# Minibinder design against an Actinomycetes ABM domain-containing protein

The target is an ABM domain-containing protein from Actinomycetes.

Target sequence: MQPVTWINIFAVPADRAEEFSAIWHDLFAPHFSAKPGFVSYRMHRATSPDTRFRFVNVTLWESAEHIAAAHDERFRELVSRPELDGITAHPGIYEIISEG

Starting binder: MSMKEKLDEFEERLEEAVEKSKKGELTREELNELIEAYEELEEEYEEYKEKGGLSRKFEARLSYFETYIIVLEYELSQ

Predicted structure:
Amino acid sequence: MQPVTWINIFAVPADRAEEFSAIWHDLFAPHFSAKPGFVSYRMHRATSPDTRFRFVNVTLWESAEHIAAAHDERFRELVSRPELDGITAHPGIYEIISEG
Amino acid sequence: MSMKEKLDEFEERLEEAVEKSKKGELTREELNELIEAYEELEEEYEEYKEKGGLSRKFEARLSYFETYIIVLEYELSQ
């Protein structure tokens, strides 16, 4: 099986950046890190204060099936938290087409 | 049909598509129809919100559906 890159791009208002970052780190990171097939994550924050897409998370998984399985009932509970109201996520699967 | 019932109906279709995909039986046409249904469901949820309905649980379900659709698309393309 080929490893798979899952990239999620988050629209987060500037005044909620610290709250989102803490929630992702404290609740979502341990959730995904404990799942079969999880390899790594790199959470990025935009350096510009005037951005629509303030966070970008690049994760690597052993397979797409593992990604799907990690989005279980516990994930649905986490993503339904009121602290996440008004934040949108834009995920996708990406492949490397060049690197240096 | 209530927003919850629409989400429940879509979830049943999604589960069927996932099972067909596991058997190598999901066709491109079936996946395209599922994606169209999801897009219609998203539009219906936007109308639900415009009428004063807001549900974190419904948004969580939509995120869940989107994730599985992305995975189905990837797997069909392999």

All structures and outcomes here are computed predictions, and none comes from an assay.

## 1. Y to P at position 74

With this mutation, the binder is predicted to bind far worse than the starting design, the first reference. Binder Y74, in helix 3, lies against target V4, A64 and I93, whereas proline keeps only A64, and the binder docks differently. Losing the ring and disrupting the helix probably both contribute.

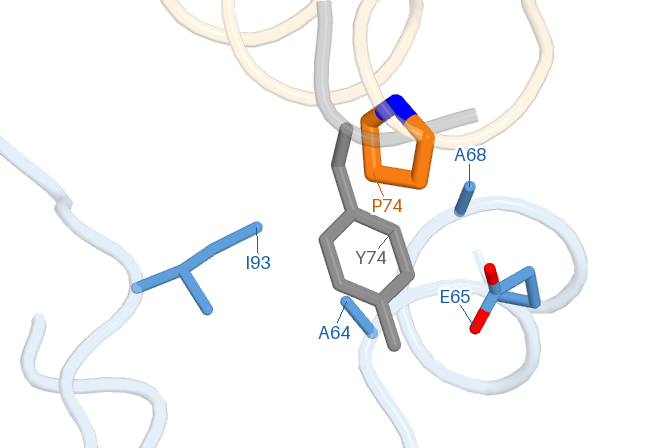
Y to P at position 74 near target A64 and I93, with the old binder laid onto the new pose (old side chain gray, new orange, target residues blue). In every panel, a dashed line is a polar contact in that particular model; a bond that most other predictions lack is treated as absent in the text.

## 2. A to R at position 60

Predicted target engagement falls sharply relative to the reference. Binder A60 sits against target R76 and S80. Arginine hydrogen-bonds to the backbone of target V79 and L84 and forms a salt bridge with D85, but binder R56 loses target S80 and binder E66 loses target P91. The long side chain may displace helix 3 despite its new bonds.

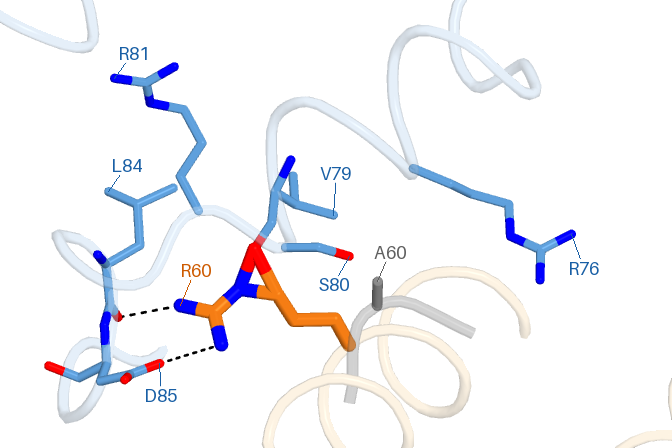
A to R at position 60, with target V79, S80, L84 and D85.

## 3. E to K at position 66

The binder is expected to bind much as before, and the reference stays. Binder E66 rests on target P91, while lysine finds no lasting partner, suggesting that this contact contributes little.

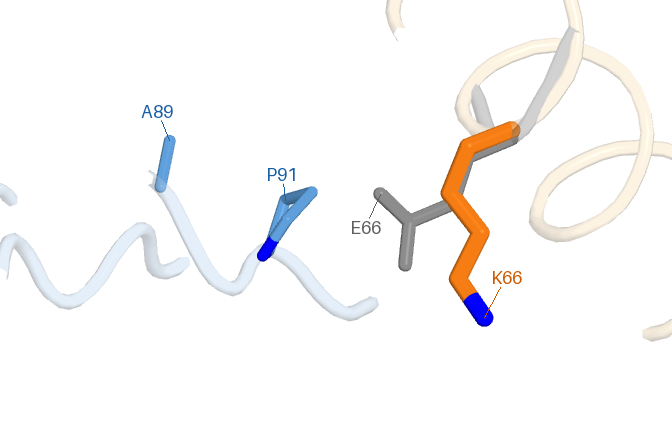
E to K at position 66, with target A89 and P91.

## 4. V to I at position 71

Checked in silico, this mutation looks like a downgrade. Binder V71 contacts target A64 and A68, and isoleucine adds target I67. The contacts do not explain the loss, though the extra carbon may crowd the facing helix.

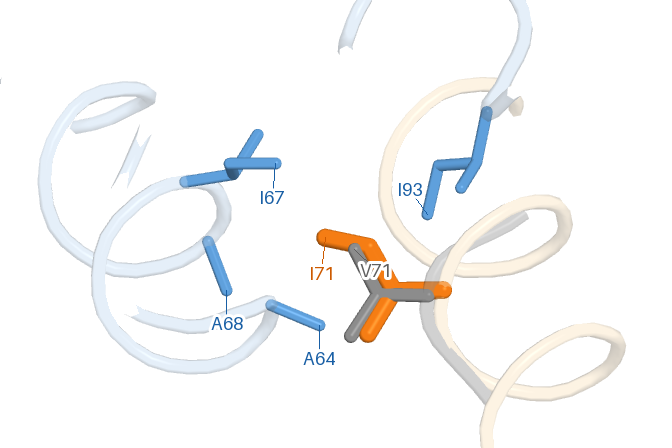
V to I at position 71, with target A64, I67 and A68.

## 5. T to A at position 67

The modelled interface is plausibly more stable, and this design becomes the reference. Both residues touch target W6 and H71, so the gain involves no new partner. Alanine favors helices and has no hydroxyl to bury, which may suit a spot against these two rings.

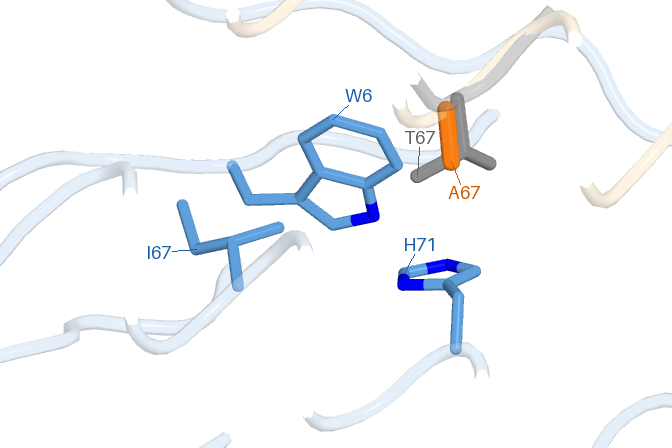
T to A at position 67, with target W6 and H71.

## 6. S to I at position 63

The model says this mutation strengthens the interface, and it is carried forward. Binder S63 contacts only target F75, while isoleucine spans F75 and V79, probably covering this hydrophobic patch better than a small polar residue can. Binder R56 also trades its contact with target P82 for one with L84 and a hydrogen bond to the V79 backbone.

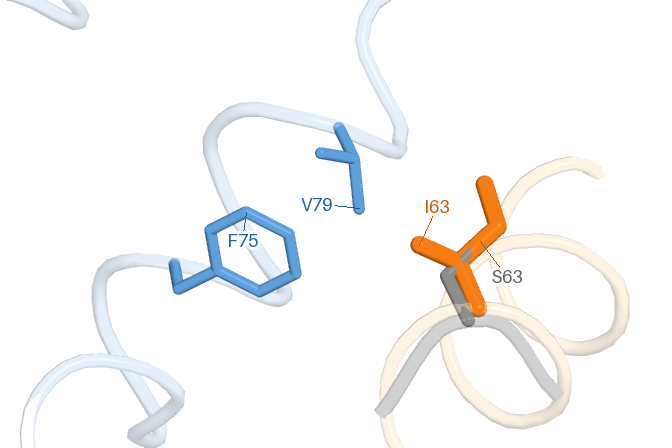
S to I at position 63, with target F75 and V79.

## 7. E to F at position 75

In this step, the binder ends up with weaker predicted binding, so glutamate stays. Binder E75 only grazes target A64 and E65, and phenylalanine settles against both. Elsewhere, binder A60 loses target V79 and binder Y68 loses its hydrogen bond to the target H71 backbone, which may outweigh the added packing.

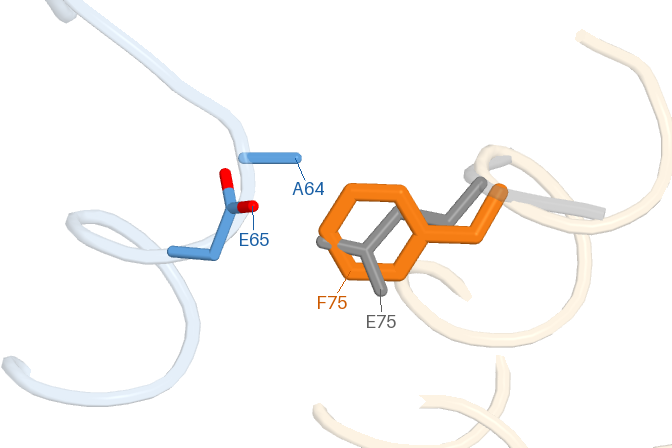
E to F at position 75, with target A64 and E65.

## 8. A to V at position 60

Computed target engagement is reduced relative to the reference. There, binder A60 touches target V79 and S80, and valine adds R76. However, binder E11 in helix 1 loses its salt bridge with target R76, and binder R56 loses target S80 and L84. Even a modest branched side chain seems to unsettle this region.

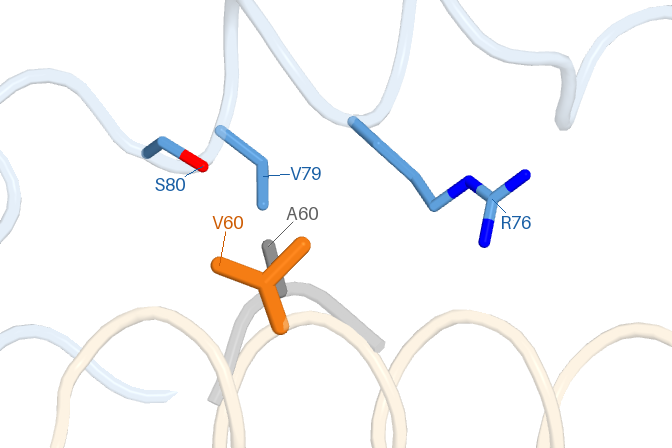
A to V at position 60, with target R76, V79 and S80.

## 9. Y to H at position 68

This mutation is predicted to make the binder bind better, and it joins the reference. Binder Y68 lies against target A68 and H71 and hydrogen-bonds to the backbone of each. Histidine keeps both contacts but only the bond to H71. The contacts alone do not explain the gain; the smaller ring may fit more easily.

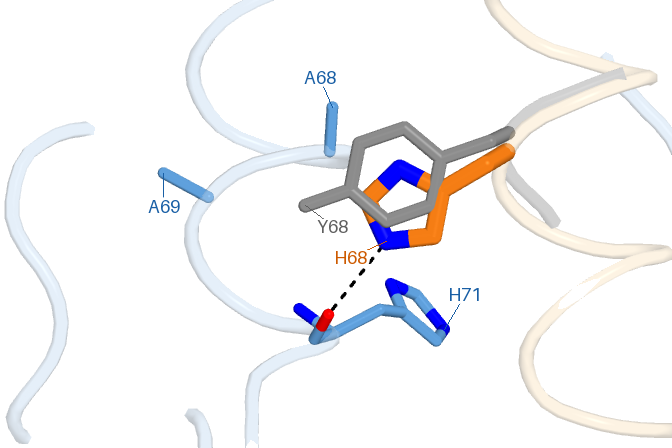
Y to H at position 68, with target A68, A69 and H71.

## 10. R to K at position 56

In silico, this looks like a wash, and arginine stays. Binder R56 touches target S80 and L84, bonds to the V79 backbone and forms a salt bridge with D85. Lysine keeps S80 and the salt bridge, so arginine's other interactions appear dispensable.

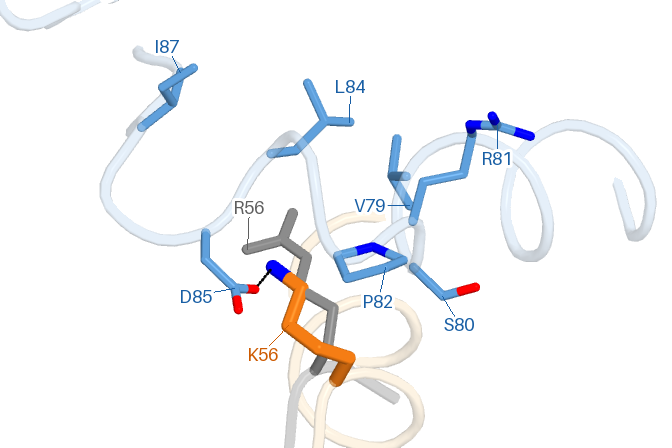
R to K at position 56, with target V79, S80, L84 and D85.

## 11. A to G at position 60

The predicted interface is about as stable as before, and the reference keeps alanine. Binder A60 rests on target V79 and S80, whereas glycine only brushes these and R76. Staying small seems to matter more here than the packing a methyl group supplies.

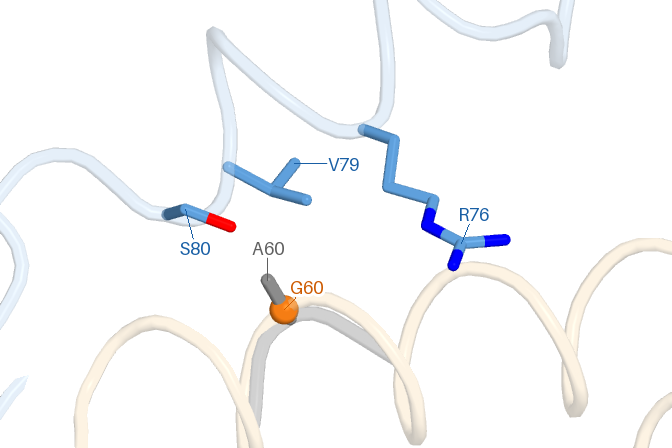
A to G at position 60, with target R76, V79 and S80.

## 12. E to F at position 75

On the current reference, the model says this mutation leaves interface strength about the same, and it is not kept. Phenylalanine again turns glancing contact with target A64 and E65 into packing, now without the losses of step 7. The two backgrounds differ only at binder position 68, suggesting that the earlier cost depends on that residue.

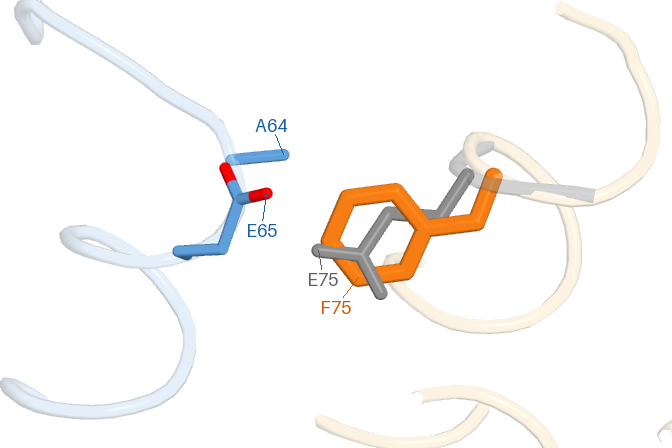
E to F at position 75, beside target A64 and E65.

## 13. R to N at position 56

With asparagine, the binder is expected to bind about as well as before, and the reference stands. Of binder R56's partners, target V79, S80, L84 and D85, only S80 remains. Even the salt bridge seems to add little, perhaps because water competes for charges at the interface's edge.

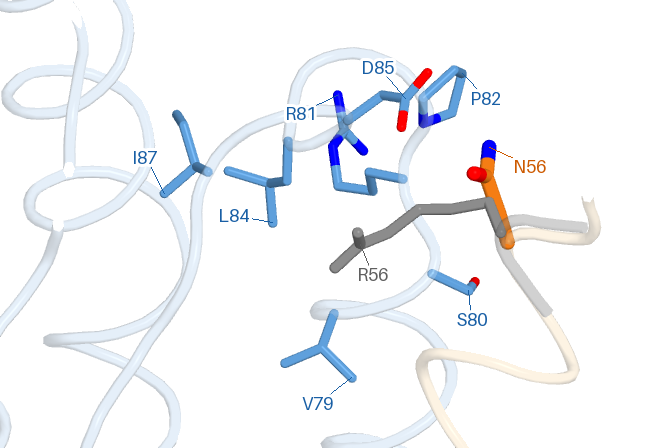
R to N at position 56, with target V79, S80, L84 and D85.

## 14. R to Y at position 61

Predicted target engagement is comparable to the reference, which is retained. Binder R61 puts a positive charge near target R76, and tyrosine replaces that pairing with packing. Binder H68 meanwhile stops packing against target H71. Either the repulsion is mild or the changes may offset each other.

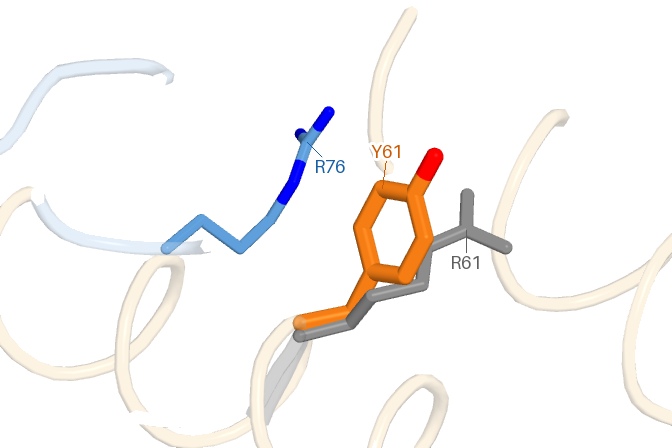
R to Y at position 61, with target R76.

## 15. A to Y at position 60

This mutation makes the binder bind worse in the prediction. Tyrosine keeps alanine's contacts with target V79 and S80 and adds R76, while the packing of binder R56 moves from target S80 to D85. As with valine, the added contact apparently fails to pay for the bulk.

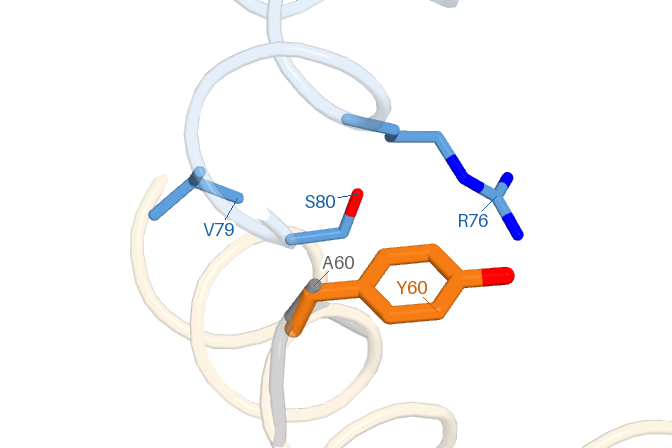
A to Y at position 60, with target R76, V79 and S80.

## 16. A to M at position 60

Checked computationally, this looks like a large downgrade. Methionine touches target V79 and S80 just as alanine does, but binder I63 loses target V79. The longer side chain may keep its neighbor from covering the hydrophobic patch.

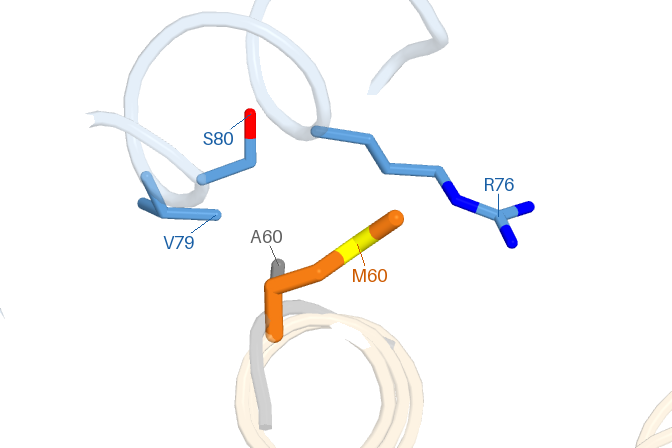
A to M at position 60, with target R76, V79 and S80.

## 17. A to L at position 60

The modelled interface is much less stable. Leucine also retains target V79 and S80, but binder I63 loses target F75, and the packing of binder R56 shifts from target S80 and L84 to D85. Crowding is again likely, though shape probably matters too, since the larger tyrosine costs less.

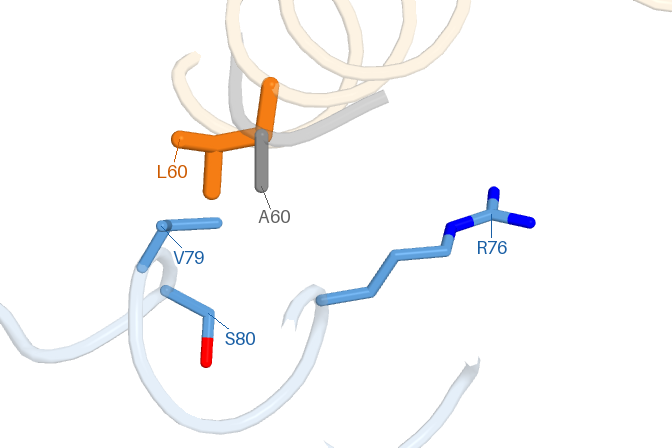
A to L at position 60, with target R76, V79 and S80.

## 18. E to D at position 75

The model says the interface holds about as well as before, and the reference is unchanged. Binder E75 skims target A64 and E65, and the shorter aspartate skims only A64. The charge is the same, and there seems to be little contact to lose.

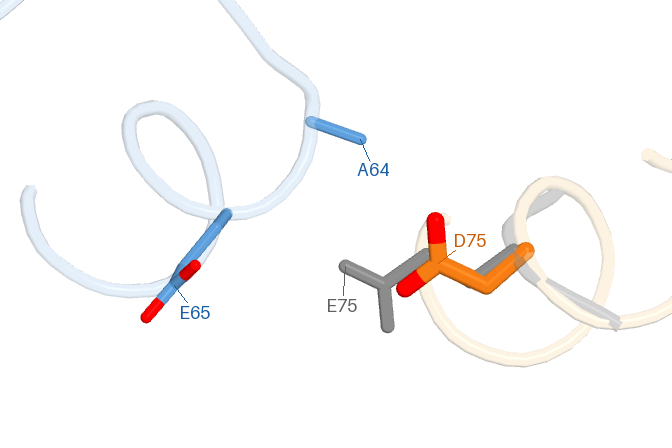
E to D at position 75, with target A64 and E65.

## The best design and what the target wants

The best design is the reference from step 9, predicted to bind far better than the start. It carries T to A at position 67, S to I at position 63 and Y to H at position 68.

Final binder: MSMKEKLDEFEERLEEAVEKSKKGELTREELNELIEAYEELEEEYEEYKEKGGLSRKFEARLIYFEAHIIVLEYELSQ

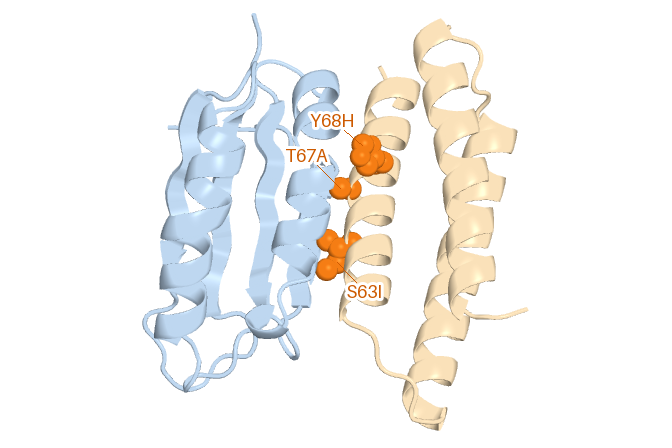
The final complex, with the target pale blue, the binder pale orange and the side chains that differ from the start as orange spheres.

The predictions favor a closely fitted, largely hydrophobic face on binder helix 3. They prefer isoleucine to serine at position 63, against target F75 and V79; alanine to threonine at 67, against target W6 and H71; and histidine to tyrosine at 68, bonded to the target H71 backbone. Valine beats isoleucine at 71. Binder Y74 covers target V4, A64 and I93, although its only comparison is with proline.

Three other binder residues make contacts but are untested. I70 lies on target W6 and the P91 to I93 strand, Y64 meets target H71, D72 and R76, and E11 pairs with target R76.

The charges at binder positions 56, 61 and 66 tolerate the replacements tried, and extra packing at 75 brings no predicted gain. The predictions favor avoiding proline at 74 and keeping position 60, opposite target V79 and S80, as small as alanine or glycine. Every larger residue tried there weakens predicted binding, even when it adds contacts.